# Meeting a Greasy, Charged Edge: An Antibody Against YqfC

How does one protein grip a surface that is oily in one spot and charged in the next? That was the problem posed by the sporulation protein YqfC from Clostridia bacterium. The chosen site mixed leucines, an isoleucine and a tyrosine with several glutamates and an arginine. A binder had to bury the greasy parts without stranding charge or crowding its own loops.

The binder was an antibody Fv, with heavy chain (HC) and light chain (LC) numbered sequentially. No laboratory measurements stand behind this account: structures and binding effects alike were computed.

Target sequence: MAKKKSRVAQKTRQLQEQVVDLLEMPQDVLLDLPKLTMTGRQKLLLENHRGIIEYGLTRVRVKTTAGQLTILGEELLLKNLKPGEMLVEGKISSVTIED

Starting antibody: VH: EVQLQQSGPELVKPGASVKMSCKASGYIFTLYALHWVKQKPGQGLEWIGYIIPSSGKTKYNEKFKGKATLTSDKSSSTAYMELSSLTSEDSAVYYCARDSNLDYWGQGTLVTVSA VL: DIVMTQSPATLSVTPGDRVSLSCRASQSIGSLLHWYRQKSHESPRLLIKYATESLSGIPSRFSGSGSGSDFTLSINSVEPEDVGVYYCQNALTAPWTFGSGTKLEIK

In the starting model, HC Ala33, HC Tyr50 and LC Trp96 packed on target Leu57, while LC Tyr50 covered target Ile52, Glu54 and Tyr55. HC Lys57 paired with target Glu74. This was the first incumbent.

## The first heavy loop and the second light loop

The first variant carried two mutations in the first HC loop: leucine in place of Tyr32 and proline in place of Ala33. Together they were expected to hurt, and the incumbent stayed. Tyr32 had only grazed target Glu54, Thr58 and Arg59, whereas Ala33 packed on Leu57. The variant's placement was uncertain. Proline's stiff backbone may have contributed, but the pair cannot be separated.

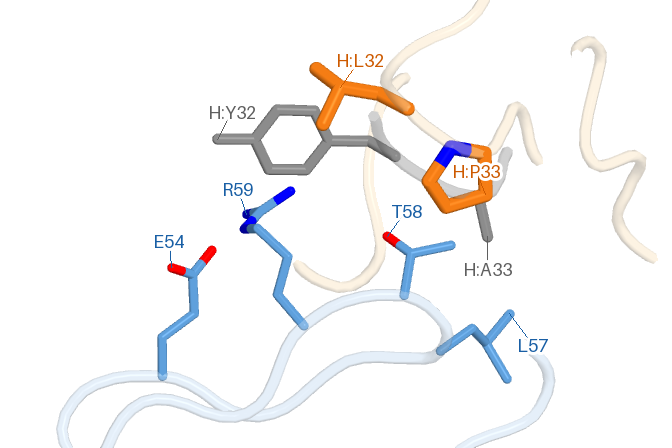
HC leucine in place of Tyr32 and proline in place of Ala33, near target Glu54, Leu57, Thr58 and Arg59; old side chains are gray, new ones orange and target residues blue. Each close-up shows one of several predicted models, with close polar atoms joined by dashes; the description keeps to bonds found in a majority of the models.

Next came glycine in place of LC Tyr50, in the second LC loop. It was expected to hurt badly, so the incumbent held. The tyrosine had packed on target Ile52, Glu54 and Tyr55, and its side chain had hydrogen-bonded to the backbone of Tyr55. Glycine has no side chain to do any of this, which probably explains the loss.

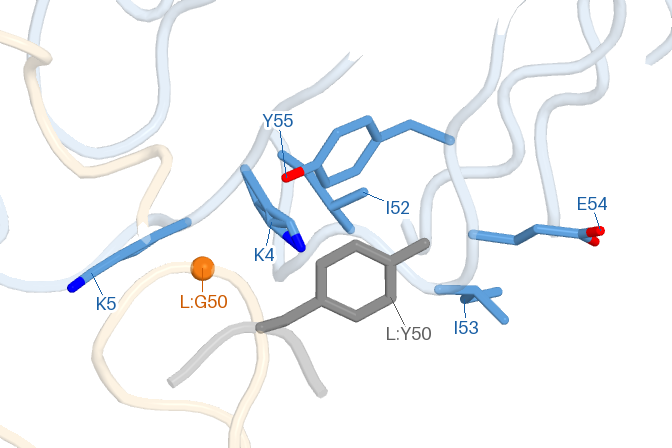
LC glycine in place of Tyr50, with target Lys4, Lys5, Ile52, Ile53, Glu54 and Tyr55.

## Facing Glu74 and Glu75

Two HC mutations followed: tyrosine in place of Lys57, in the second loop, and glutamine in place of Asp99, in the third. A large predicted loss left the incumbent unchanged. Lys57 had formed a salt bridge with target Glu74; Asp99 had sat near Glu54, negative beside negative. The new contacts could not be modelled with confidence. Tyrosine's bulk may have fitted poorly, though the pair hides each mutation's share.

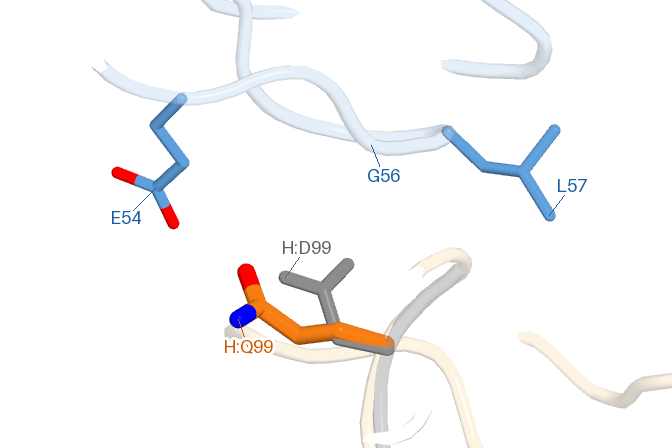
HC glutamine in place of Asp99, laid onto the earlier design's pose, with target Glu54, Gly56 and Leu57.

The next variant put threonine in place of HC Lys57 and methionine in place of LC Leu55. It was expected to help, and became the incumbent with both mutations. Threonine gave up the salt bridge with target Glu74 but packed on Glu75. HC Tyr50 lost its hydrogen bond to Glu75, and LC residue 55 had no steady target contact before or after. The contacts do not explain the gain or say which mutation earned it.

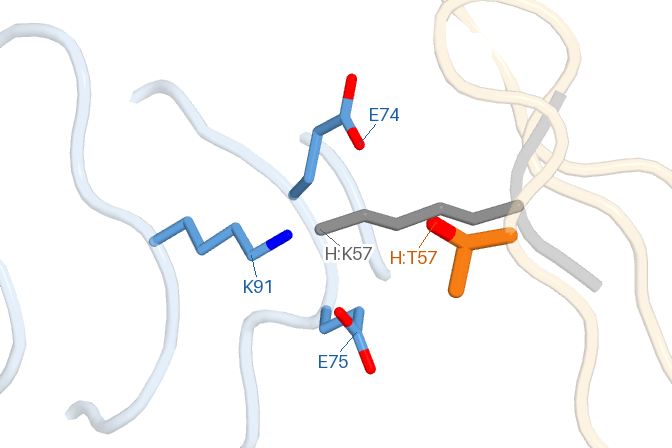
HC threonine in place of Lys57, with target Glu74, Glu75 and Lys91.

What about asparagine in place of that new HC Thr57? Tested alone, it was expected to hurt badly, and threonine stayed. Threonine had packed on target Glu75; asparagine's placement was unclear. One plausible reason is that asparagine lacks threonine's methyl group and offers a more polar surface for packing.

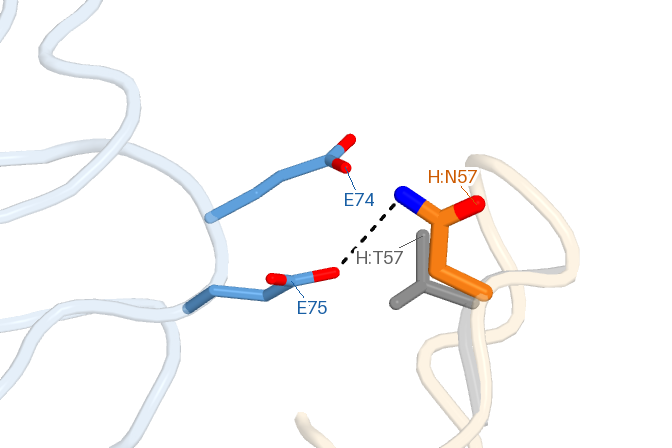
HC asparagine in place of Thr57, with target Glu74 and Glu75.

## The two third loops

In the third LC loop, phenylalanine was placed where Leu92 had been. The prediction was a large loss, and the mutation was dropped. Leu92 had packed on target Leu81, while its backbone hydrogen-bonded to Tyr55. No reliable pose emerged for phenylalanine; its larger, rigid ring was perhaps too much for the space leucine had filled.

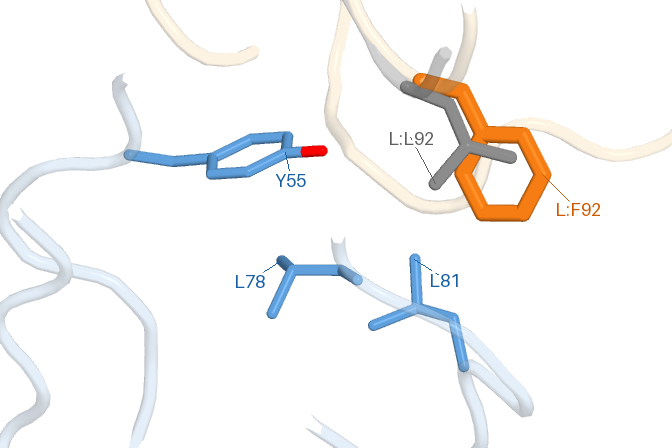
LC phenylalanine in place of Leu92, laid onto the earlier design's pose, with target Tyr55, Leu78 and Leu81.

Glycine in place of HC Ser100, in the third HC loop, was expected to help and became the incumbent. Ser100 had made only marginal contact with target Tyr55, Gly56 and Leu57, and glycine made little more. The change showed next door: HC Asp99 now packed on Gly56 and Leu57, its side chain hydrogen-bonded to Leu57's backbone, and it no longer crowded Glu54. Glycine's small size and flexibility may have let the loop resettle.

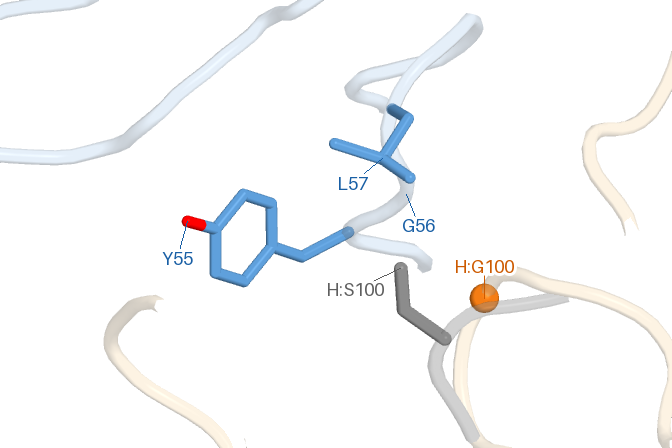
HC glycine in place of Ser100, with target Tyr55, Gly56 and Leu57.

## Around Arg59

Lysine in place of HC Tyr32 was paired with tyrosine in place of LC Ala91. This variant was expected to hurt badly, and neither mutation was kept. In the incumbent, Tyr32 packed on target Arg59. Lysine instead formed a salt bridge with Glu54 but brought positive charge close to Arg59, a likely penalty. LC Tyr91 gained packing on Tyr55, where alanine had made slight contact. The two effects cannot be untangled.

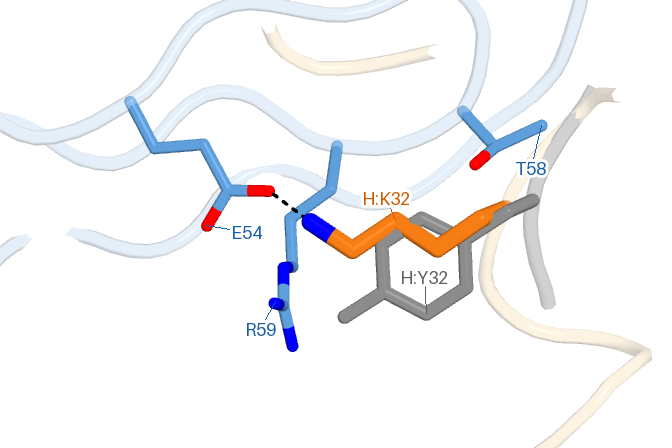
HC lysine in place of Tyr32, with target Glu54, Thr58 and Arg59.

Then serine took the place of HC Leu31, at the edge of the first loop. It was expected to help and became the incumbent. The hydrogen bond to target Thr58 survived because it came from the residue's backbone. HC Asn101 also gained packing on Glu54. Leucine's side chain had found no steady partner, so a small polar one probably suited that edge better.

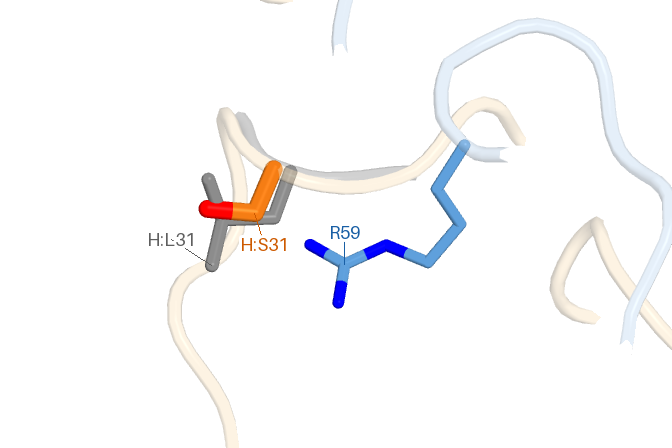
HC serine in place of Leu31, with target Arg59.

## Third-loop neighbors

Alanine in place of LC Pro95 was expected to make little difference, and the incumbent stayed. Neither residue held a steady target contact. Around them, HC Asn101 gained a side-chain hydrogen bond to the backbone of target Ile53, and LC Leu92 packed on Leu78. But LC Lys49 lost its own bond to Ile53's backbone, and LC Trp96 its packing on Leu57. Gains and losses may have offset each other.

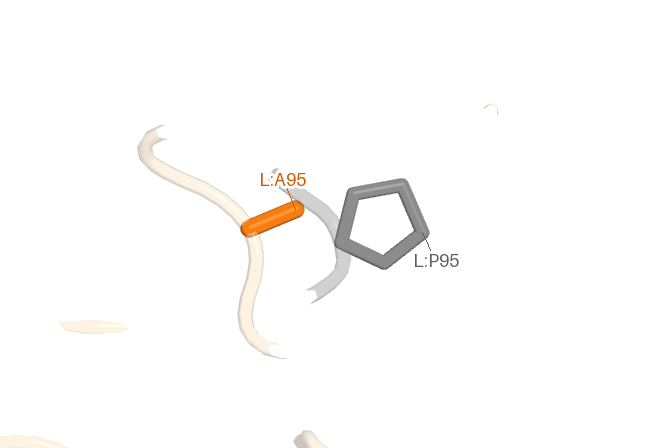
LC alanine in place of Pro95, with no target residue close enough to be drawn.

One small step in chemistry, aspartate in place of HC Asn101, was expected to hurt badly and was rejected. Asparagine had packed on target Glu54; aspartate only brushed Ile53, Glu54 and Tyr55. HC Ser54 also lost its hydrogen bond to Glu74. The likeliest reason is charge: aspartate put a second negative group beside Glu54.

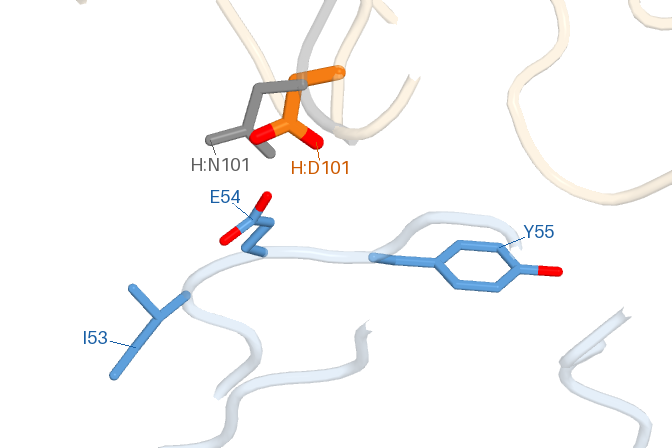
HC aspartate in place of Asn101, with target Ile53, Glu54 and Tyr55.

## Leu57, Tyr55 and the glutamate rim

Isoleucine in place of HC Ala33 was joined by methionine in place of LC Glu53. The pair was expected to hurt badly, so the incumbent held. Ala33 had packed on target Leu57, and LC Glu53 had lightly touched Ile52 and Lys63. Neither new residue could be placed confidently. Isoleucine's extra bulk is a possible cause, not an isolated one.

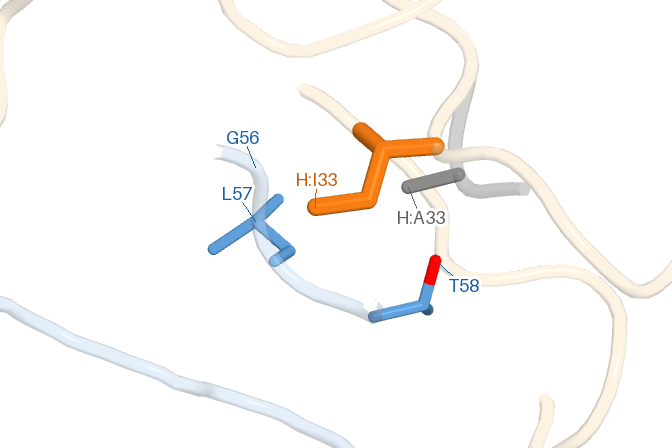
HC isoleucine in place of Ala33, laid onto the earlier design's pose, with target Gly56, Leu57 and Thr58.

LC Tyr50 returned, this time replaced by methionine. Little change was expected, and tyrosine stayed. Methionine packed only on target Ile52, losing the tyrosine's other contacts. Meanwhile HC Asn101 gained side-chain hydrogen bonds to the backbones of Ile53 and Tyr55, plus a backbone-to-backbone bond with Tyr55. Those gains may have compensated.

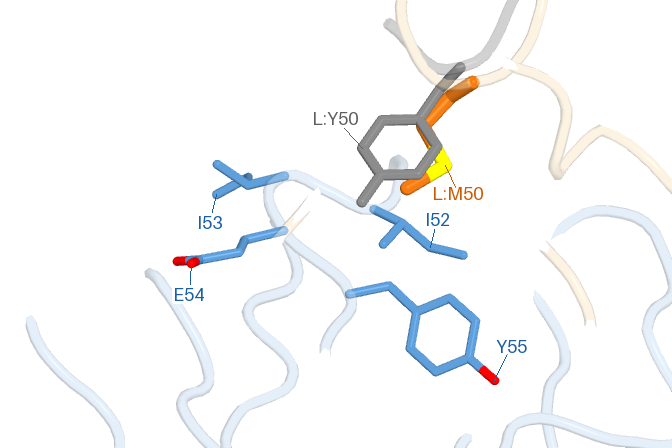
LC methionine in place of Tyr50, with target Ile52, Ile53, Glu54 and Tyr55.

Asparagine in place of HC Ser55 was expected to hurt, and was not adopted. Both residues hydrogen-bonded to target Glu74, so that bond does not explain the result. HC Ile52, however, lost its packing on Glu74. Asparagine's larger side chain may have disturbed its neighbor.

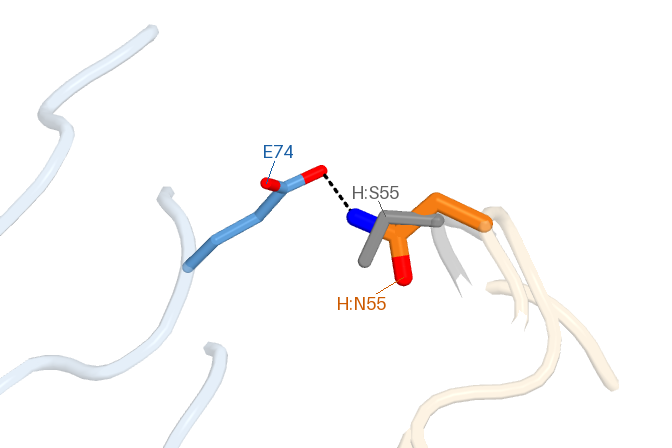
HC asparagine in place of Ser55, with target Glu74.

Tyrosine in place of HC Ile52 was expected to hurt badly, leaving the incumbent in place. Yet it added contacts: packing on target Leu57 and Thr58 as well as Glu74 and Glu75, and a side-chain hydrogen bond to Glu75's backbone. The cost appeared elsewhere. HC Ser55 lost its bond to Glu74, Thr57 its packing on Glu75, and Asn101 its packing on Glu54. Tyrosine's size probably displaced more than it gained.

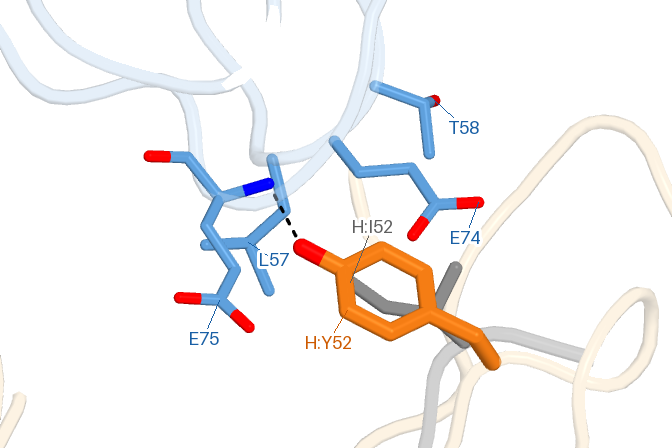
HC tyrosine in place of Ile52, with target Leu57, Thr58, Glu74 and Glu75.

Isoleucine in place of HC Ala33 was tried again, now with alanine in place of HC Thr57. A large loss was predicted, and both mutations were discarded. Ala33 had packed on target Leu57 and Thr57 on Glu75; neither replacement had a dependable pose. Added bulk at one position and lost packing at the other could each have contributed.

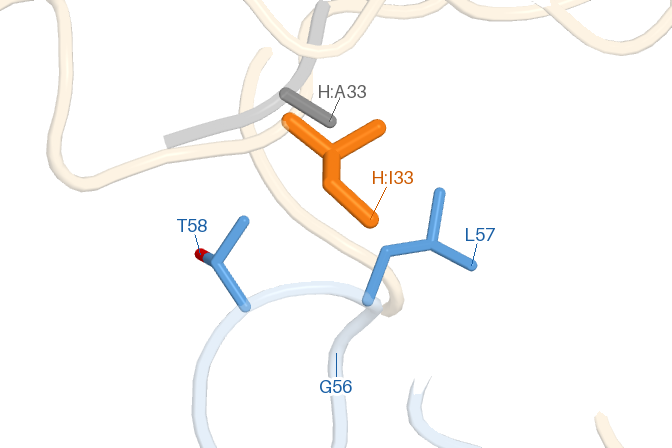
HC isoleucine in place of Ala33, laid onto the earlier design's pose, with target Gly56, Leu57 and Thr58.

The last incumbent was therefore the variant that had gained HC Ser31. It also carried HC Thr57, HC Gly100 and LC Met55, and was predicted to be a large improvement over the starting antibody.

Final antibody: VH: EVQLQQSGPELVKPGASVKMSCKASGYIFTSYALHWVKQKPGQGLEWIGYIIPSSGTTKYNEKFKGKATLTSDKSSSTAYMELSSLTSEDSAVYYCARDGNLDYWGQGTLVTVSA VL: DIVMTQSPATLSVTPGDRVSLSCRASQSIGSLLHWYRQKSHESPRLLIKYATESMSGIPSRFSGSGSGSDFTLSINSVEPEDVGVYYCQNALTAPWTFGSGTKLEIK

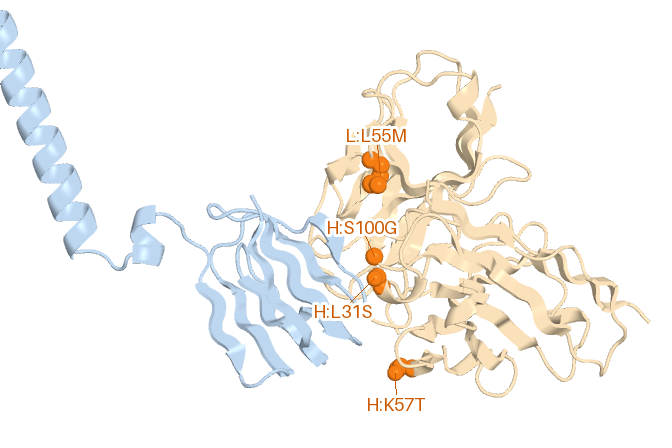
The whole final complex, with the target pale blue, the binder pale orange and the side chains that differ from the start shown as orange spheres.

## What this target wants from a binder

At target Leu57, the predictions favor a snug greasy contact. HC Ala33 supplied part of it, and proline and isoleucine both fared worse there, though always alongside another mutation. HC Tyr50 and LC Trp96 also packed there but were never replaced.

Along Glu74 and Glu75, they favor compact side chains: isoleucine at HC 52, serine at HC 55 and threonine at HC 57. Tyrosine at 52 and asparagine at 55 or 57 were each unfavorable alone. Threonine's advantage over lysine at 57 remains tied to LC Met55.

Near Glu54, a neutral asparagine at HC 101 is favored over aspartate. Glycine at HC 100 is favored too, perhaps because it lets Asp99 reach Leu57. Beside Arg59, tyrosine at HC 32 looks preferable to leucine or lysine, but both came in pairs. Serine suits HC 31, where the backbone makes the key bond.

Around Tyr55, LC position 50 needs a substantial side chain: tyrosine or methionine, not glycine. LC 92 favors leucine over phenylalanine, while LC 95 tolerates proline or alanine. Above all, avoid extra bulk in filled spaces and new negative charge beside Glu54, and do not assume that more contacts mean better predicted binding.